Client: The target is mouse StAR-related lipid transfer protein 4 (Stard4): ASISTKLQNTLIQYHSIKEDEWRVAKKVKDVTVWRKPSEEFNGYLYKAQGVMDDVVNNVIDHIRPGPWRLDWDRLMTSLDVLEHFEENCCVMRYTTAGQLLNIISPREFVDFSYTVGYEEGLLSCGVSVEWSETRPEFVRGYNHPCGWFCVPLKDSPSQSLLTGYIQTDLRGMIPQSAVDTAMASTLANFYSDLRKGLR

The starting nanobody, numbered sequentially along its chain, is: QVQLVESGGGLVQAGGSLRLSCAASGFRFSNYAMGWYRQAPGKQRELVAAITSSGSTTYGDFVKGRFTISRGNAKNTVYLQMNSLSVEDTAVYYCARGFTFYWKGTYEVYFDYWGQGTQVTVSS

The two are predicted to dock like this:
């Protein structure tokens, strides 16, 4: 099976994890962030869920690699598509701003990205790839299998339910409490920033 | 435009040696995994060797220490040194480019581009 298929199946497996395996990490308005220990690295797999006031295609088009991402995502500071494959997959390099008064310095990631249909909606998922070229102003992080499920809201077709699974190894020498705080806050802020970008 | 051009194939007697080269252009060579596949008539393509951008190597089970993959990043070239060749090594050998994913404690490579191949024929 291709890496795209492995990635998709892994995200579907995460989407099937039973509610009692998750612990709540943060709630902000109608967005809940949960976590559980990651099986991929010494850290956490985070789950986030909230309703978006837009249709699936537009929500995912603002998340996947494309022209809109830097307009709304205040954490992401640059995005370059390094390689296009087929219409729905690429390799991208992106950077993030410093966090917690630069306790977490700016990071860069090089990720394979794949978007595919899921039920009546879409799944946009990714995983970091080996990329030897580095830049001194960034710490190279690593995204373990991650992604966003977006499906229409059953009784409100102009809205969608957005569920994300994120497990990021930020690398470097960062206190664990700072990592945990940054991850939960980033996911909550992702929703609020995306909602503003969709207006 | 991505190009992979193999060379160094030909006819060799059993027990002999051959060195294949693959000249790459049109991409940032040092960032990619590279590999060699082979295909004999009537058979499926099979992995001969792979080398990651960091230099880690993997070989097909049939290689049994006889072949060595290496890369020259300054020359944008990947090599396959083949020693102790037997008739069963007769095949078209293909250069390939790909990406390396570190997944659940293992390296996996997704090869996305292939050269035209070079024929290796081992005579008894």
């Amino acid at each position: 099976a291709s890496i795209s298929t492995k990635l998709q199946n892994t995200l579907i497996q995460y989407h099937s994890i039973k509610e009692d395996e998750w612990r709540v990490a943060k709630k902000v308005k109608d967005v809940t962030v949960w976590r559980k220990p990651s099986e991929e690295f010494n850290g956490y797999l985070y789950k986030a869920q909230g309703v978006m006031d837009d249709v699936v295609n537009n929500v995912i088009d603002h998340i996947r690699p494309g022209p809109w991402r830097l307009d709304w995502d205040r954490l992401m500071t640059s995005l370059d598509v390094l390689e296009h494959f087929e219409e729905n997959c690429c390799v991208m390099r992106y950077t993030t701003a410093g966090q917690l008064l630069n306790i977490i310095s700016p990071r860069e990631f090089v990720d394979f990205s794949y978007t595919v249909g899921y039920e009546e909606g879409l799944l946009s998922c990714g995983v970091s790839v080996e990329w030897s070229e580095t830049r001194p102003e960034f710490v190279r992080g690593y995204n373990h299998p991650c992604g966003w499920f977006c499906v229409p809201l059953k009784d409100s077709p102009s809205q969608s339910l957005l569920t994300g699974y994120i497990q990021t190894d930020l690398r470097g020498m960062i206190p664990q409490s700072a990592v945990d705080t940054a991850m939960a806050s980033t996911l909550a802020n992702f929703y609020s920033d995306l909602r503003k970008g969709l207006r | 435009q991505v190009q992979l051009v193999e060379s160094g194939g030909g006819l060799v007697q059993a027990g002999g040696s051959l060195r294949l080269s693959c000249a790459a252009s049109g991409f940032r060579f040092s960032n990619y995994a590279m590999g060699w596949y082979r295909q004999a008539p009537g058979k499926q393509r099979e992995l001969v060797a792979a080398i990651t951008s960091s230099g880690s190597t993997t070989y097909g089970d049939f290689v049994k220490g006889r072949f060595t993959i290496s890369r020259g990043n300054a020359k944008n070239t990947v090599y396959l040194q083949m020693n102790s060749l037997s008739v069963e090594d007769t095949a078209v050998y293909y250069c390939a480019r790909g990406f390396t994913f570190y997944w659940k404690g293992t390296y996996e490579v997704y090869f996305d581009y292939w050269g035209q191949g070079t024929q290796v024929t081992v005579s008894s």

How does it sit?

Consultant: All structures and binding outcomes here come from computation, not measurement. CDR3 lays F99, F101 and W103 on a largely hydrophobic target surface that includes I3, L7, F85, V91, F112, V127 and V129. Binder R97 and E108 form salt bridges with target E83 and K6, respectively. CDR1 and CDR2 make mostly polar contacts with the target's acidic loop, from E130 to E133.

Client: What about N31V+K104H? Binder N31 packs against target W131 and E133 and hydrogen-bonds to S132 and E133, while K104's backbone bonds to target E40.

Consultant: This mutant ranks worse, so the starting design remains our reference. V31 keeps the packing but loses the hydrogen bonds, and H104 keeps the backbone bond. Valine's lack of a polar group is the likely cost, though the swaps are not separated.

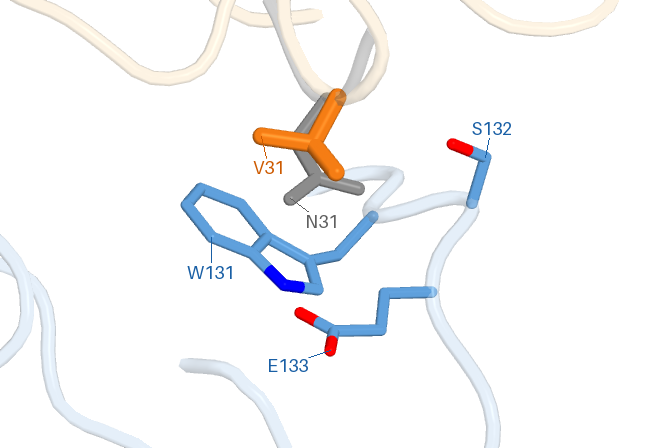
N31V beside target W131, S132 and E133, with the old side chain gray, the new one orange and target residues blue. Dashes in these pictures mark polar contacts in a single prediction; the text counts only contacts that most of the models share.

Client: And N31Y+F99Y+F101K? Besides N31's loop contacts, that involves F99, which rests on target E83, F85, V91 and V129, and F101, on target I3, F112, V127 and V129.

Consultant: Predicted binding is greatly reduced, and no reliable binding pose emerges. Putting a charged lysine among hydrophobic side chains is a plausible cause, but either tyrosine could contribute.

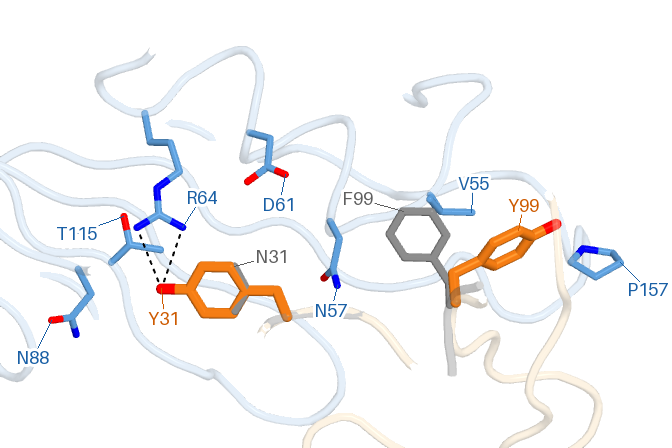
N31Y and F99Y, with the old binder laid onto the new pose, near target residues including V55, D61 and R64.

Client: How does S53N+K104G+G105N fare? Binder S53 hydrogen-bonds to target E130, K104 has its backbone bond to target E40, and G105 makes no lasting contact.

Consultant: It is predicted to bind more tightly and becomes the reference. N53 bonds to target S132, G104 retains the E40 bond, which needs no side chain, and N105 stays out of the interface. Binder Y102 gains packing on target E130, although binder N31 and S54 each lose a hydrogen bond. No single swap can take the credit.

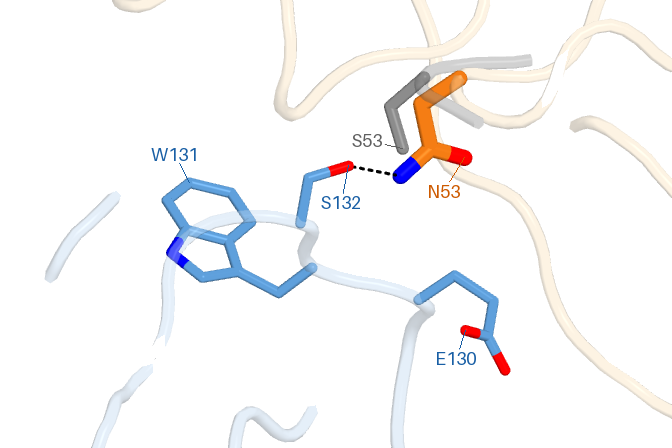
S53N beside target E130, W131 and S132.

Client: What happens with W103K+G104P? W103 lies against target I3, K6, L7 and P145, and G104 bonds to target E40.

Consultant: The mutant ranks far worse than the reference and cannot be placed with confidence. Lysine gives up a broad aromatic face and would bring positive charge near target K6. Proline restricts the backbone and has no amide hydrogen to donate. Either might unseat CDR3.

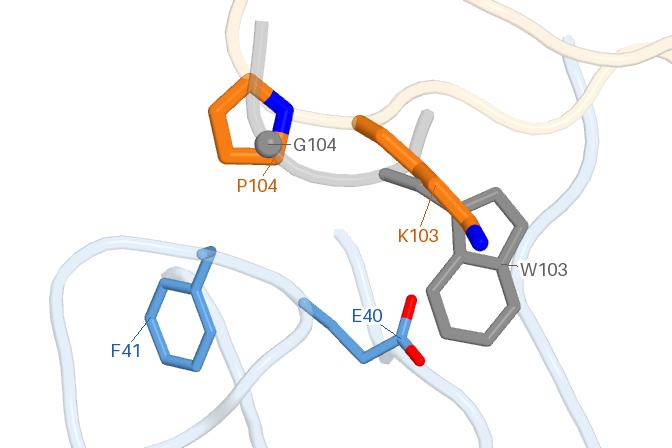
W103K and G104P, with the old binder laid onto the new pose, near target E40 and F41.

Client: And Y32L+F101D? Y32 hydrogen-bonds to target E83 and touches W131, while F101 occupies the patch around target F112 and V127.

Consultant: Together they are predicted to impair binding severely, leaving the pose too uncertain to read contacts from. Burying aspartate in a nonpolar patch is probably costly, and leucine cannot replace the tyrosine's hydrogen bond.

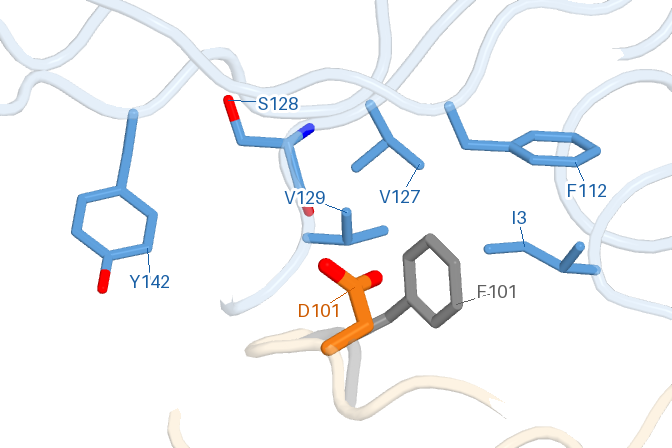
F101D among target residues including I3, F112, V127 and V129.

Client: What about S30R+N105S? Binder S30 bonds through its backbone to target S132, and N105 has no regular partner.

Consultant: Predicted binding is improved, and both swaps enter the reference. R30 keeps the backbone bond and adds packing and a salt bridge with target E133. Binder R28 also settles against E133, and S54 regains its bond to target E130. Since S105 makes no steady contact, arginine meeting the acidic loop is the likelier explanation.

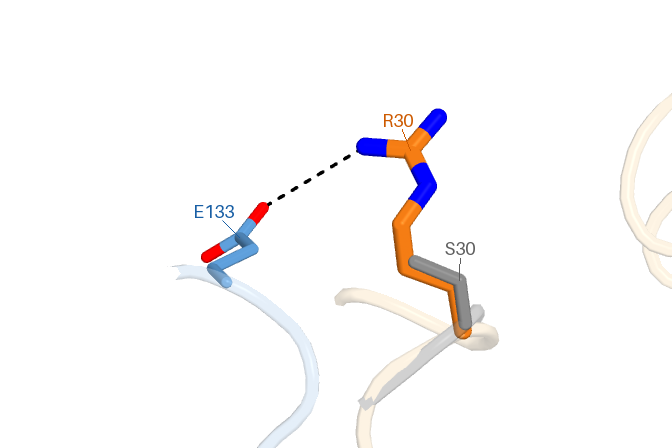
S30R beside target E133.

Client: How about R28T+N53S? R28 has that packing and a salt bridge with target E133. N53 leans on target E130 and bonds to S132.

Consultant: Predicted binding is essentially unchanged, so the reference stands. T28 only grazes target E133, while S53 hydrogen-bonds to target E130 and S132. Either the R28 salt bridge matters little or the serine's bonds offset its loss.

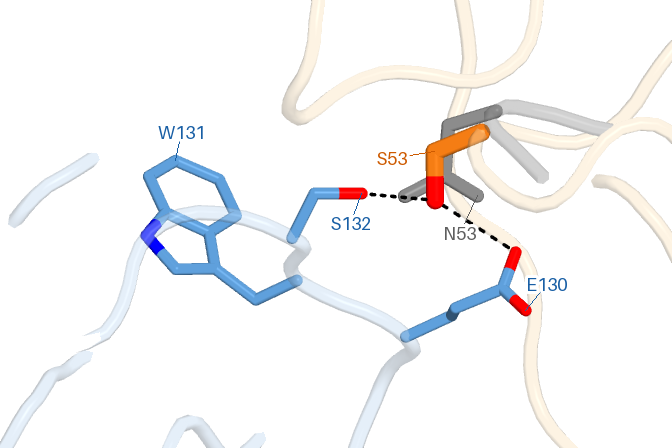
N53S beside target E130, W131 and S132.

Client: And R30S+N53S+S54R? R30 pairs with target E133, N53 contacts target E130 and S132, and S54 bonds to that same E130.

Consultant: This ranks about level with the reference and is not kept. S30 loses the salt bridge to target E133, R54 forms one with target E130, and S53 again bonds to the loop. One charge pair may simply substitute for another.

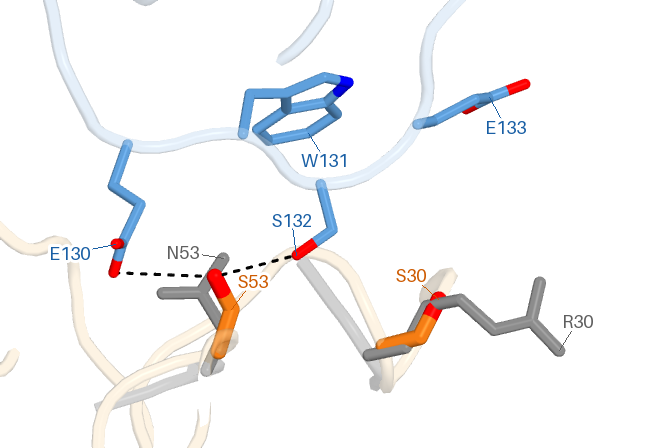
N53S and R30S along target E130, W131, S132 and E133.

Client: What does R28T+F62S+Y102K do? R28 pairs with target E133, and framework F62 has no steady contact. Y102 packs against target E130 and Y142, with a backbone bond to the latter.

Consultant: It ranks slightly better and becomes the reference. T28 hardly reaches target E133, S62 has no steady contact either, and K102 keeps only the backbone bond. Elsewhere, binder N53 gains a bond to target E130's backbone as S54 loses its bond to that residue, and R30 and W103 gain packing on target S132 and L7, respectively. Lysine may suit the acidic surroundings, but the contacts do not clearly explain this small gain.

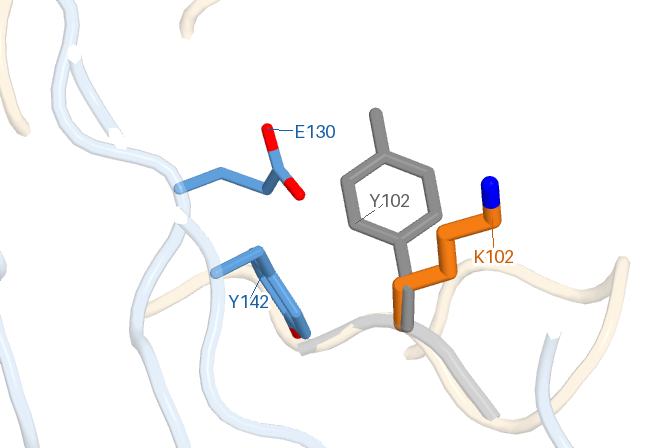
Y102K beside target E130 and Y142.

Client: What about F101Y alone? The phenylalanine still sits on target I3, F112, V127 and V129.

Consultant: The mutant is predicted to bind more weakly. Of those partners, Y101 retains only I3. This swap is isolated, so the loss traces to one added hydroxyl, probably because the patch has neither room nor a hydrogen-bond partner for it.

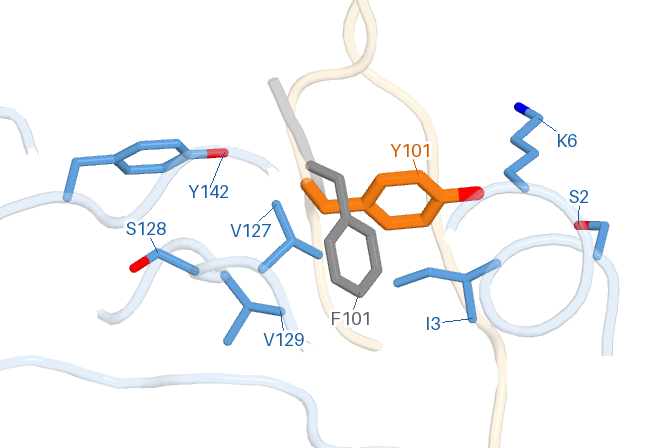
F101Y among target residues including I3, V127 and V129.

Client: And K102Q+D112Y? K102 has its backbone bond to target Y142, and binder D112 touches target F85.

Consultant: There is no clear change in predicted binding, and neither swap carries forward. Q102 keeps the bond and packs against target Y142 and H144, while binder Y112 covers target I3 and F85. Additional contacts do not necessarily make a better design.

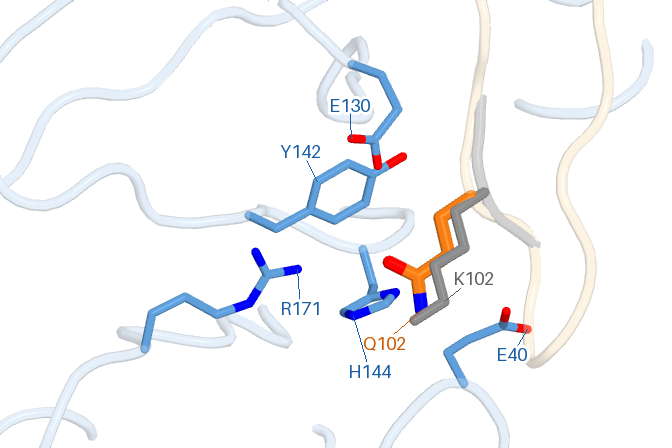
K102Q with target residues including E130, Y142 and H144.

Client: How does S62F+Y107W compare? Binder S62 is outside the interface, and Y107 rests on target E130.

Consultant: It ranks about the same, leaving the reference in place. F62 makes no lasting contact, and W107 rests on the same glutamate. Binder R30 recovers a salt bridge to target E133 that the reference lacks, but Y32 and F99 lose packing on target E83. Such small shifts may cancel.

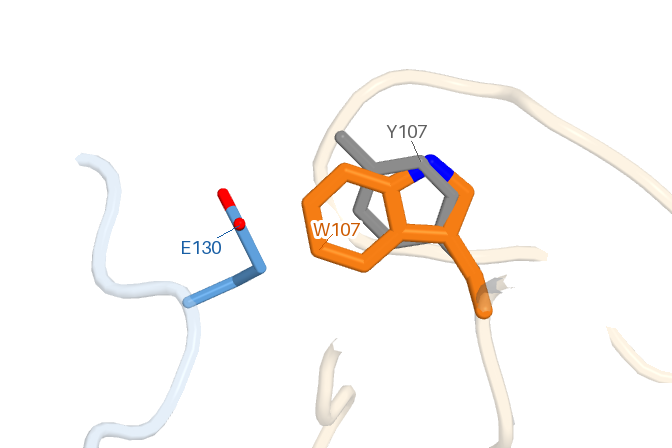
Y107W beside target E130.

Client: What about N53L? N53 packs against target E130 and hydrogen-bonds to its backbone and to target S132.

Consultant: That swap is predicted to impair binding. L53 touches target E130, W131 and S132 but makes neither hydrogen bond. Leucine is close to asparagine in size, which suggests that polarity is what matters here.

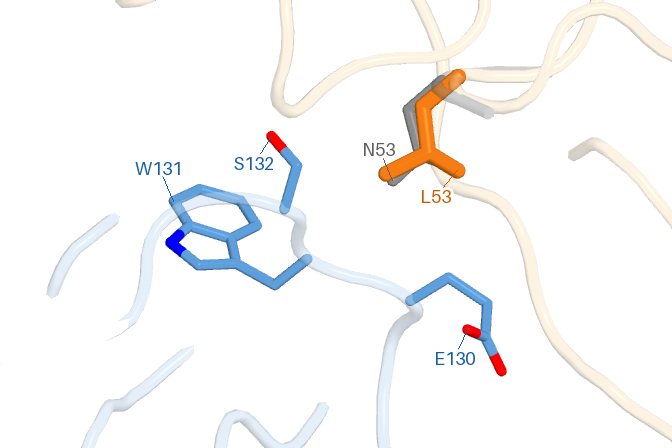
N53L beside target E130, W131 and S132.

Client: And N53Q+S62F? N53 starts with those same loop contacts, and S62 with no steady ones.

Consultant: Predicted binding is reduced. Q53 keeps the bond to target E130's backbone but loses the packing and the S132 bond, while F62 remains uninvolved. Glutamine may be too long for this spot, though a framework effect cannot be excluded.

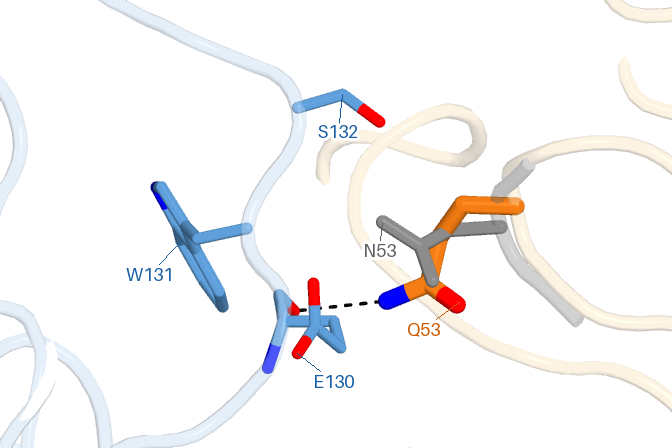
N53Q beside target E130, W131 and S132.

Client: Which design is best overall?

Consultant: The current reference, which carries R28T+S30R+S53N+F62S+Y102K+K104G+G105S. It ranks far better than the start and has a confidently predicted interface: QVQLVESGGGLVQAGGSLRLSCAASGFTFRNYAMGWYRQAPGKQRELVAAITNSGSTTYGDSVKGRFTISRGNAKNTVYLQMNSLSVEDTAVYYCARGFTFKWGSTYEVYFDYWGQGTQVTVSS

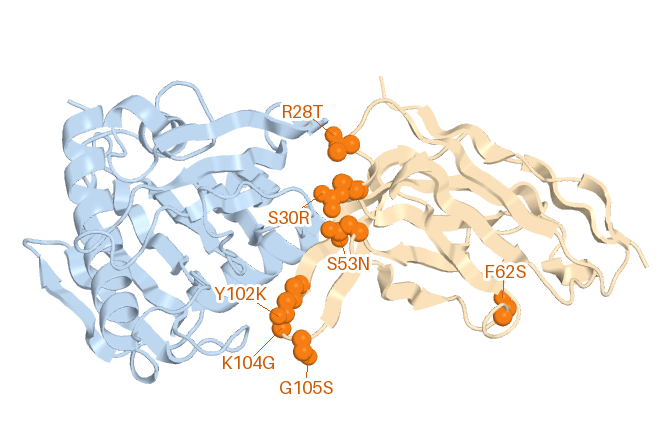
The final complex, with the target pale blue, the binder pale orange and side chains that differ from the start as orange spheres.

Client: So what does this target want from a binder?

Consultant: The predictions favor an aromatic CDR3 core of F99, F101 and W103 on the target's hydrophobic surface. The evidence is cleanest for F101, where even tyrosine ranks worse, whereas F99 and W103 change only alongside other swaps. Around that core, binder Y32 and R97 engage target E83, E108 pairs with target K6, and the backbones of binder positions 100, 102 and 104 bond to target E130, Y142 and E40, respectively.

Along the target's acidic loop, they favor short polar side chains: asparagine or serine at binder position 53 and probably asparagine at 31. An arginine nearby, as at 30, appears helpful. Binder positions 28, 102, 105, 107 and 112 look more tolerant. The predictions argue against charge at 101 or 103, proline at 104, and nonpolar or longer side chains at 31 and 53, although most of those warnings rest on combined swaps.